The target was a response regulator from an unclassified Okeania, possibly a single domain of the full protein. Its binding site combined helical surfaces with neighboring loops and strands, and the starting design was a 63-residue minibinder.

Target sequence: MKSETILIVDNSITVRQLLSMTFIKAGYQVEVAKDGLEVWKKLPNNLHVDLISLNIEMPRMNGQELAWKIRKDSKLQNLPIVFMTSRGTSRMGLAIEQLVKNCAYMTKPYVEEKVLETVKNLLKK

Starting binder sequence: SEEEQKKELEKLMEEFEEADDDDKEEILDKIEDLLLEMVDQNPKKAWLPEYFNKFWRLYFEIQ

The two are predicted to dock like this:
């Protein structure tokens, strides 16, 4: 039985498909959203998401803006977030983790094993 | 100095808007460096998240 559901938020269909395959192969349930509007459509009262994989570089509402909205929502404020980005410095990652609680920061190109390890560590909290 | 850093950030963001495409990435690197320095000094400042949001919007513009 798979107990954890991961929501993948990315405006790229290719990235959504790749990450979906990675998480499904590891035994997770997966939901996808192409933007912030779809995030709010996917989170009805009877659907539970345990972690968000969130691309930062998106048009109109970037992933950090979406994360701020999530942290302000009383039902979602503790939801673990893994940020995915092509702008990779360890300093930026540390800064984001200080500004957004209960999250991790990963740079592309990502390694499947590292993605899964990061998700597993955040879900243990 | 915090007020000077905020004014410099805003100046760099204005420079980004006026710059040729070739120069935009260098300006964005300067913005990033200043933001990271400000986080190192005081990560709890309430206005920092908004400047990071602006940084990501500019970063996306040049992708």
């Amino acid at each position: 039985m798979k107990s954890e559901t991961i929501l993948i938020v990315d405006n790229s269909i290719t990235v959504r498909q790749l990450l979906s395959m990675t998480f499904i192969k590891a035994g997770y349930q997966v939901e996808v959203a192409k933007d912030g509007l779809e995030v709010w459509k996917k989170l009805p009262n009877n659907l539970h998401v345990d972690l968000i994989s969130l691309n930062i570089e998106m048009p109109r509402m970037n992933g950090q803006e979406l994360a701020w909205k999530i942290r302000k929502d009383s039902k979602l404020q503790n939801l673990p977030i893994v940020f995915m980005t092509s702008r990779g410095t360890s300093r930026m990652g540390l800064a984001i983790e200080q500004l957004v609680k209960n999250c991790a920061y990963m740079t592309k190109p990502y390694v499947e094993e590292k993605v899964l390890e990061t998700v597993k560590n955040l879900l243990k909290k | 100095s915090e007020e000077e850093q905020k004014k410099e950030l805003e100046k760099l963001m204005e420079e980004f808007e006026e710059a040729d495409d070739d120069d935009k990435e260098e300006i964005l690197d300067k913005i990033e460096d200043l933001l990271l320095e400000m986080v190192d000094q005081n990560p709890k400042k309430a206005w920092l998240p908004e400047y990071f949001n602006k940084f990501w919007r500019l970063y996306f513009e040049i992708q």

All structures and outcomes were computed rather than measured, so experiments might show different effects. In the starting model, the binder's second helix formed salt bridges with target R87 and R91. Its third helix lay against target M92, L99, Q64, E65, W68 and the loop around E57.

In the computational screen, the first mutant, V39->L with W56->N, was predicted to weaken binding. Binder V39 had rested on target A95, while W56 had packed against target I56, E57, N62, Q64, R87 and M92 and hydrogen-bonded to Q64. The mutant could not be placed reliably. A small asparagine might have underfilled the tryptophan's space, or leucine might have crowded A95.

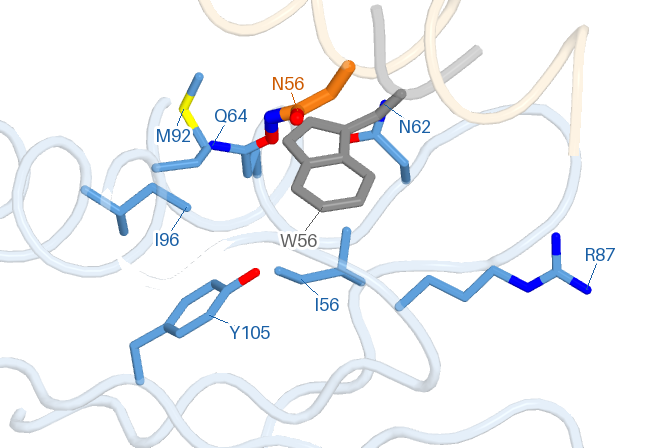
W56->N near target I56, Q64 and M92, with the old side chain gray, the new one orange and target residues blue. Each close-up shows one of several predicted models, with close polar atoms joined by dashes; the text follows the consensus of the predictions, so the two can differ.

Swapping in P49->Y and W56->M gave a weaker predicted binder. Binder P49, in the third helix, had lain against target W68. Tyrosine added bulk there, while methionine removed the side-chain hydrogen-bond donor at position 56. The binding geometry became uncertain, and neither change could be singled out.

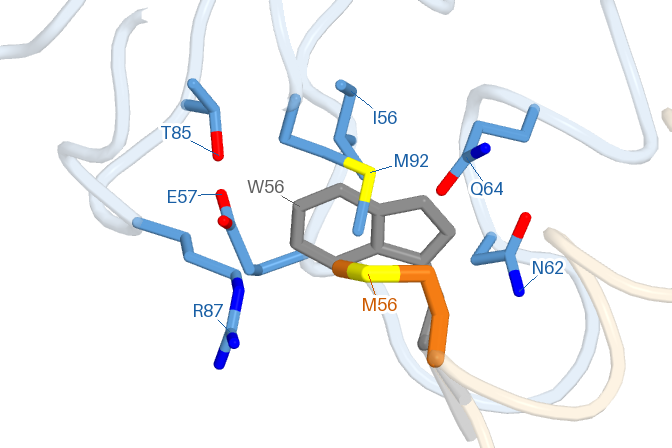
W56->M with target I56, Q64, R87 and M92.

R57->N made the binder stickier in the model. This third-helix position gave up a salt bridge with target E65 and formed a hydrogen bond with target N62. A short, neutral amide may have suited the loop better than a long, flexible arginine. The mutant became the running best.

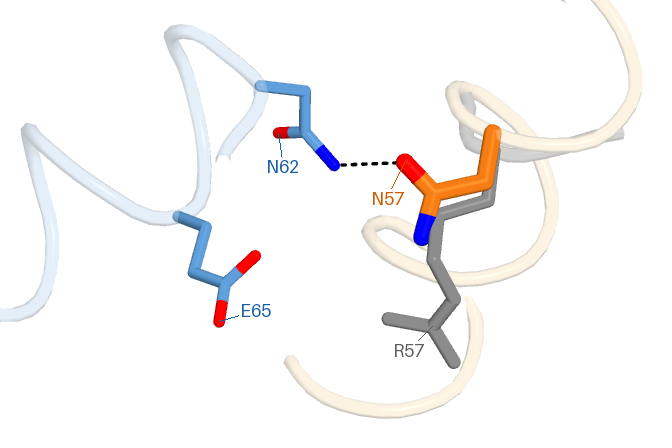
R57->N with target N62 and E65.

L28->K with L36->Y was predicted to weaken binding greatly. In the binder's second helix, L28 had only grazed target R87, whereas L36 had packed on target R91 and M92. No dependable pose emerged. Lysine may have been repelled by the arginine, or tyrosine may have been too large for its space.

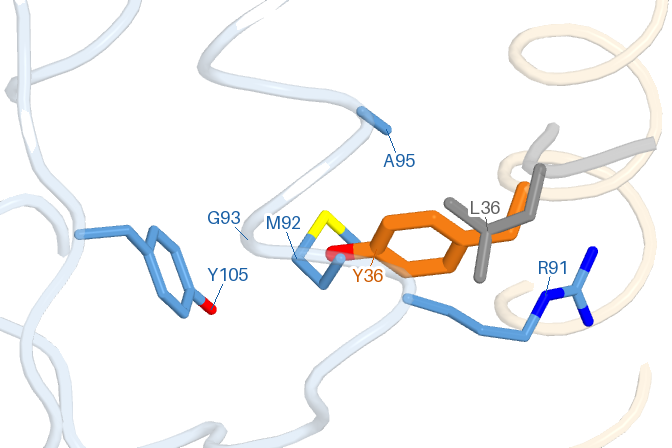
L36->Y, laid onto the earlier design's pose, with target R91, M92 and A95.

Introducing N53->I produced a stronger predicted binder. The third-helix residue kept its backbone hydrogen bond to target N62 and extended its packing from target E65 to Q64 and W68. Binder F52 also reached target A95. The branched, nonpolar side chain probably covered the tryptophan and the neighboring side-chain stems better than asparagine had. This change was carried forward.

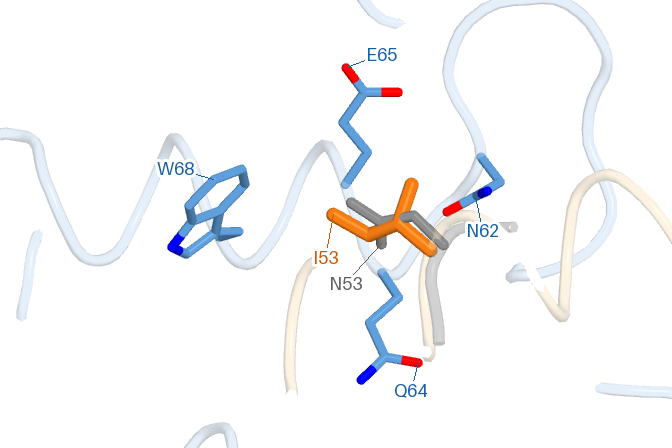
N53->I with target N62, Q64, E65 and W68.

P43->A with Y59->I left the modelled binder far less sticky. In the binder's loop, alanine lost proline's packing on target Q98 and only brushed L99. Isoleucine at 59 packed on target R87 and made a backbone hydrogen bond to it, but lacked tyrosine's hydrogen bond to S86 and packing on E57. Binder F55 also lost R87, although V39 gained target Q98 and W56 gained I96. Losing either the tyrosine's reach or the proline's rigidity could have caused the drop.

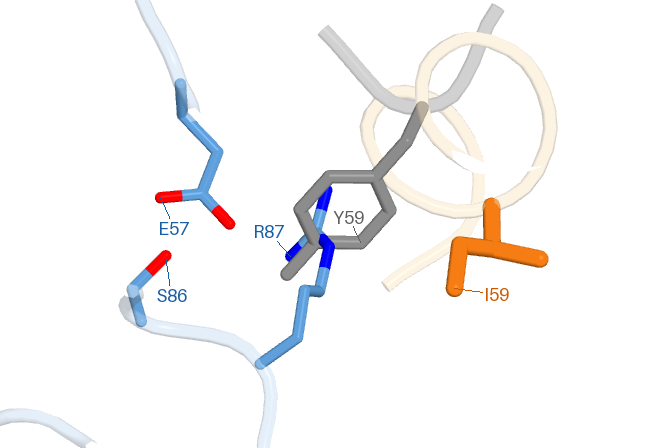
Y59->I with target E57, S86 and R87.

The screen predicted that D40->F would leave binding about unchanged. This second-helix position exchanged a salt bridge with target R91 for packing on R91, L94 and A95, and binder V39 reached target L99. The added nonpolar contact apparently offset the lost charge pair, and the running best kept D40.

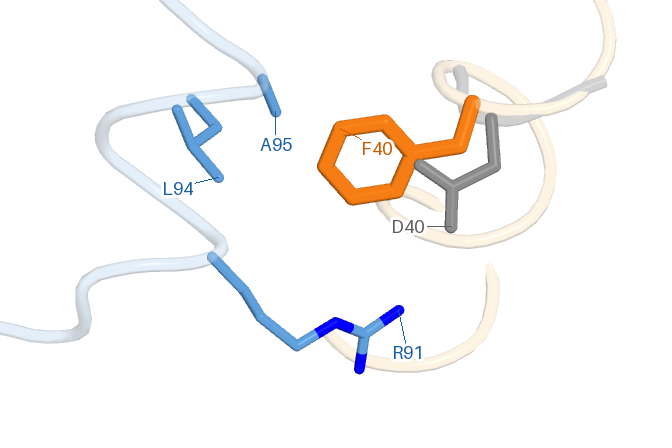
D40->F with target R91, L94 and A95.

With L36->A and P49->H swapped in, predicted binding was stronger. Alanine retained contact with target R91 but not M92, while histidine packed on target L99 as well as W68. Elsewhere, binder E25 formed a salt bridge with target R87, E32 met T89, and F52 met I96. The smaller residue at 36 may have let the helices settle differently, or histidine may have fitted better beside W68. Both changes entered the running best.

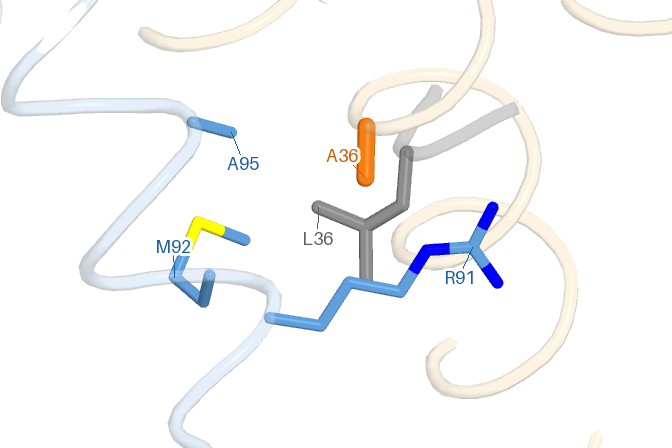
L36->A with target R91, M92 and A95.

K45->M with H49->L rendered the binder much less sticky in the prediction. The binder's loop residue K45 had made only glancing contact with target L99, whereas H49 had packed on both W68 and L99. The mutant had no well-defined placement. Both changes removed polar groups near this patch, but their effects were not separated here.

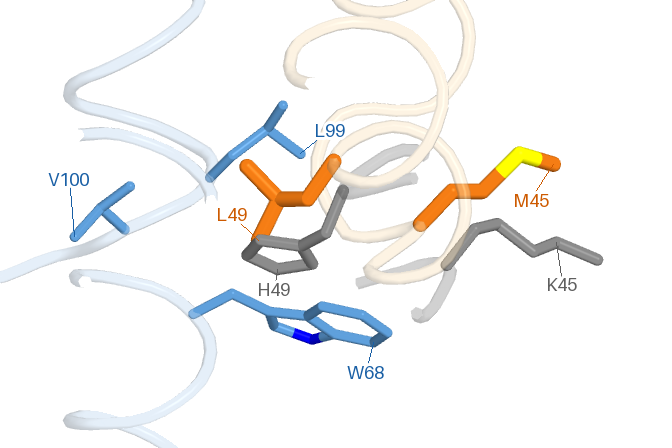
H49->L and K45->M with target W68, L99 and V100.

H49->L alone was predicted to weaken binding sharply. The pose was again unresolved, so this change was enough to account for the preceding result. Although target W68 and L99 were hydrophobic, leucine's branched shape evidently made a poor substitute for histidine's flat, polar ring.

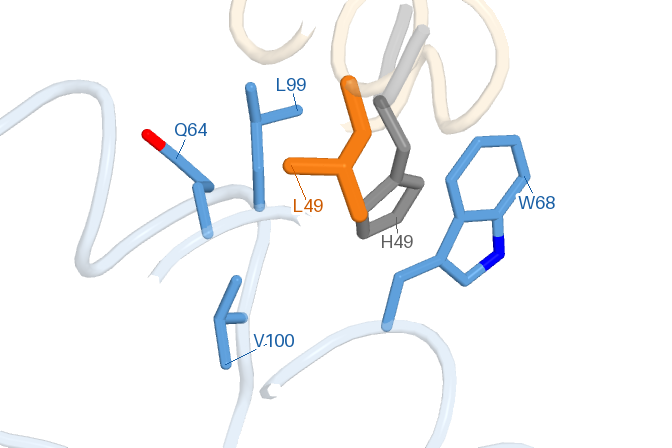
H49->L with target Q64, W68, L99 and V100.

Substituting E37->D and F60->I yielded a stronger predicted binder. Binder E37 had scarcely reached target R91, but aspartate formed a salt bridge with it. Near the end of the third helix, isoleucine kept phenylalanine's packing on target E57 and released M58 and P59, while binder W56 lost E57. A better-placed carboxylate was a plausible source of the gain, though it was not tested alone. The pair was carried forward.

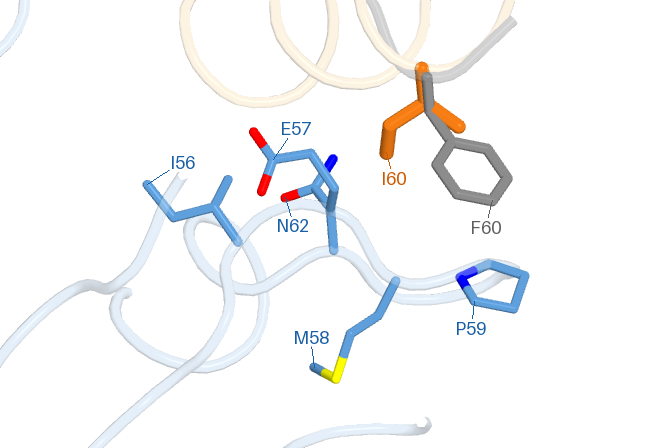
F60->I with target E57, M58 and P59.

F55->P with N57->D made the binder far less sticky in the model. Binder F55 had packed on target R87 and M92, and N57 had hydrogen-bonded to N62. The mutant's position on the target could not be established. Proline might have disrupted the third helix, and aspartate put a negative charge near target E65.

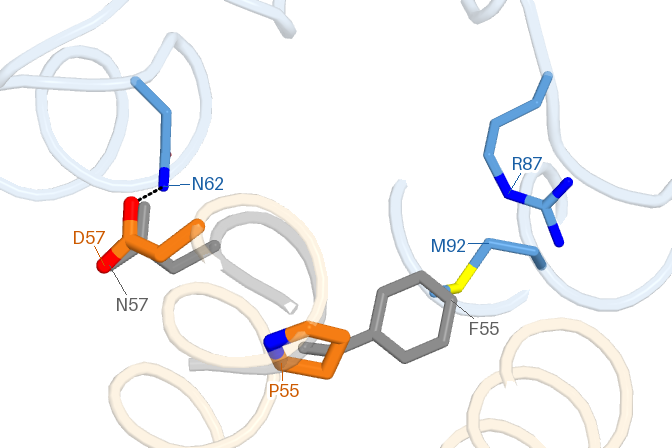
N57->D and F55->P with target N62, R87 and M92.

In the screen, N57->K with I60->H was predicted to weaken binding. Lysine lost the hydrogen bond to target N62 and only skimmed R60, N62 and E65. Histidine packed on target P59 instead of E57, which binder W56 regained. The result was consistent with the earlier preference for asparagine over a long basic residue at 57, although histidine may have contributed.

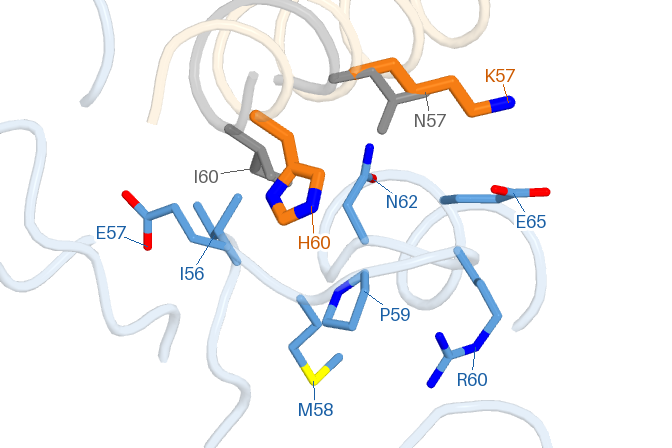
I60->H and N57->K with target E57, P59, N62 and E65.

Swapping in H49->F gave weaker predicted binding. Phenylalanine packed on target W68, L99 and V100, just as histidine did in the running best, so the local contacts did not explain the decline. Farther away, binder D33 lost a backbone hydrogen bond to target R91. Taken with the leucine mutant, this suggested that histidine's compact ring or polarity mattered more than hydrophobicity.

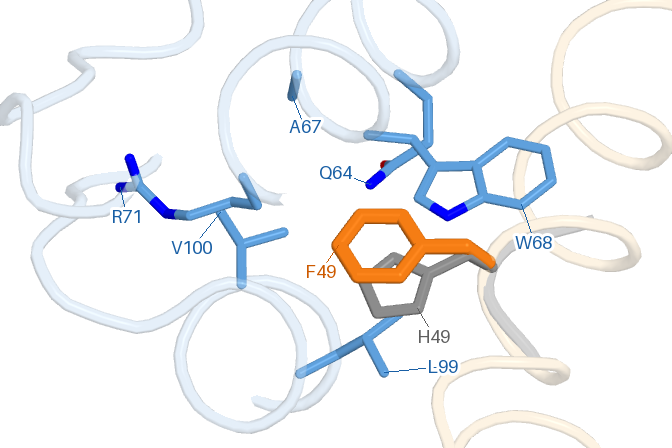
H49->F with target W68, L99 and V100.

V39->A with A46->D lowered the binder's predicted stickiness. Alanine at 39 still touched target A95 but no longer Q98, while aspartate at 46, in the third helix, remained against target W68. Binder D33 lost its backbone hydrogen bond to target R91, and I53 lost Q64. Reduced packing or a charge beside the tryptophan could each have been responsible.

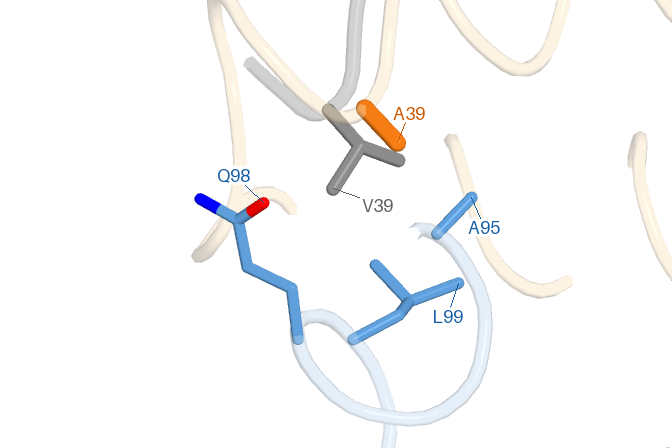
V39->A with target A95, Q98 and L99.

F55->A was predicted to cause a large loss of binding. Phenylalanine had covered target R87 and M92, whereas alanine made no lasting contact. Binder E32 also lost its packing on target T89 and its hydrogen bond to the M92 backbone, and W56 lost N62. The ring therefore appeared to support neighboring interactions as well as its own.

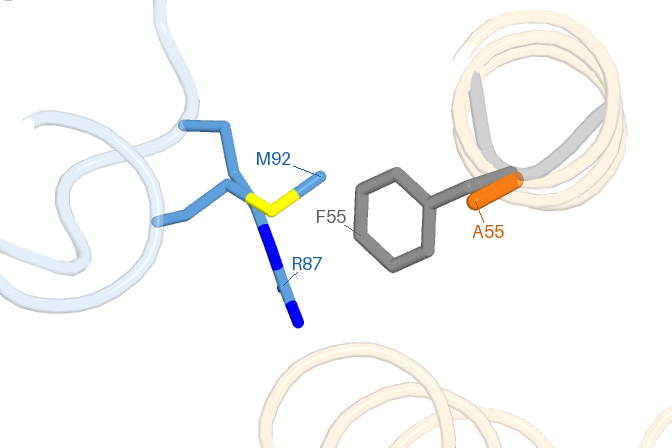
F55->A with target R87 and M92.

With D40->F and W56->Q swapped in, predicted binding roughly matched the running best. Phenylalanine traded the target R91 salt bridge for packing on R91, L94, A95 and Q98, and binder V39 reached L99. Glutamine kept the hydrogen bond to target Q64 and packing on I56, N62 and Q64, but lost R87, M92 and I96. Binder E32 lost its bond to the M92 backbone. Since D40->F had been neutral in an earlier background, glutamine may have preserved much of what mattered at 56, though compensation remained possible. Neither change was kept.

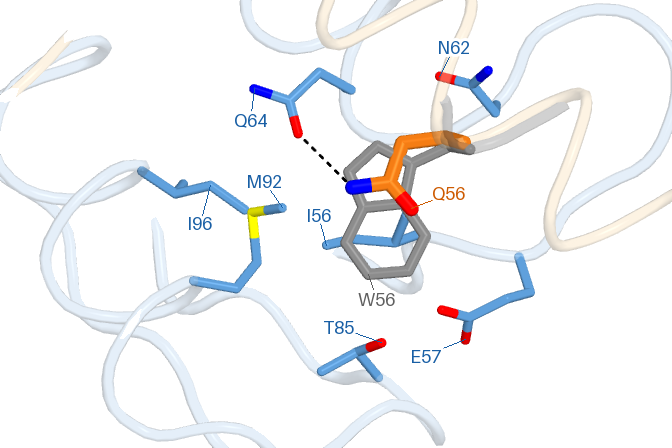
W56->Q with target I56, N62 and Q64.

The best design overall carried L36->A, E37->D, P49->H, N53->I, R57->N and F60->I. It was predicted to bind far better than the start, with a confidently modelled interface.

Final binder sequence: SEEEQKKELEKLMEEFEEADDDDKEEILDKIEDLLADMVDQNPKKAWLHEYFIKFWNLYIEIQ

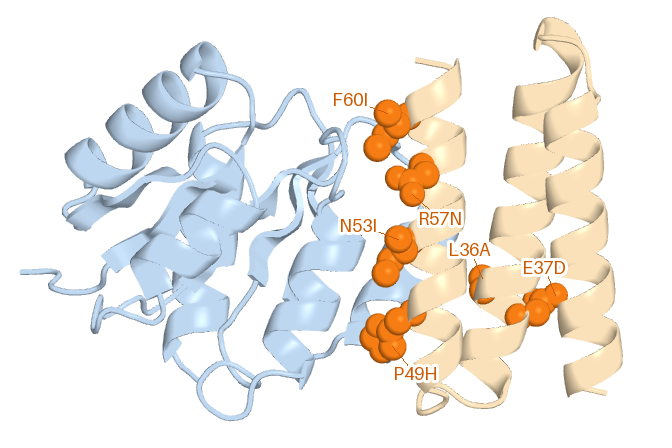
The final complex, with the target pale blue, the binder pale orange and side chains differing from the start as orange spheres.

Overall, the predictions favored an aromatic core flanked by acidic and polar contacts. Binder F55 against target R87 and M92 had the clearest support, while F52, never varied, covered target M92, A95, I96 and L99. Position 56 accommodated tryptophan or, alongside F40, glutamine, both of which hydrogen-bonded to target Q64. Near target W68, the model preferred histidine at binder position 49 and nonpolar isoleucine at 53, and near target N62 it preferred a short amide at 57.

On the second helix, binder E25, D29 and E32 paired with target R87, and D33, D37 and D40 with R91, although position 40 also accepted an aromatic ring. Paired changes gave less certain support to alanine at 36, valine at 39, proline at 43, isoleucine at 60 and a tyrosine at 59 that reached target S86. The predictions argued most directly against removing the ring at 55 or replacing H49 with leucine or phenylalanine. More tentatively, they disfavored tyrosine at 36, proline within the core of the third helix, and charged residues at 57.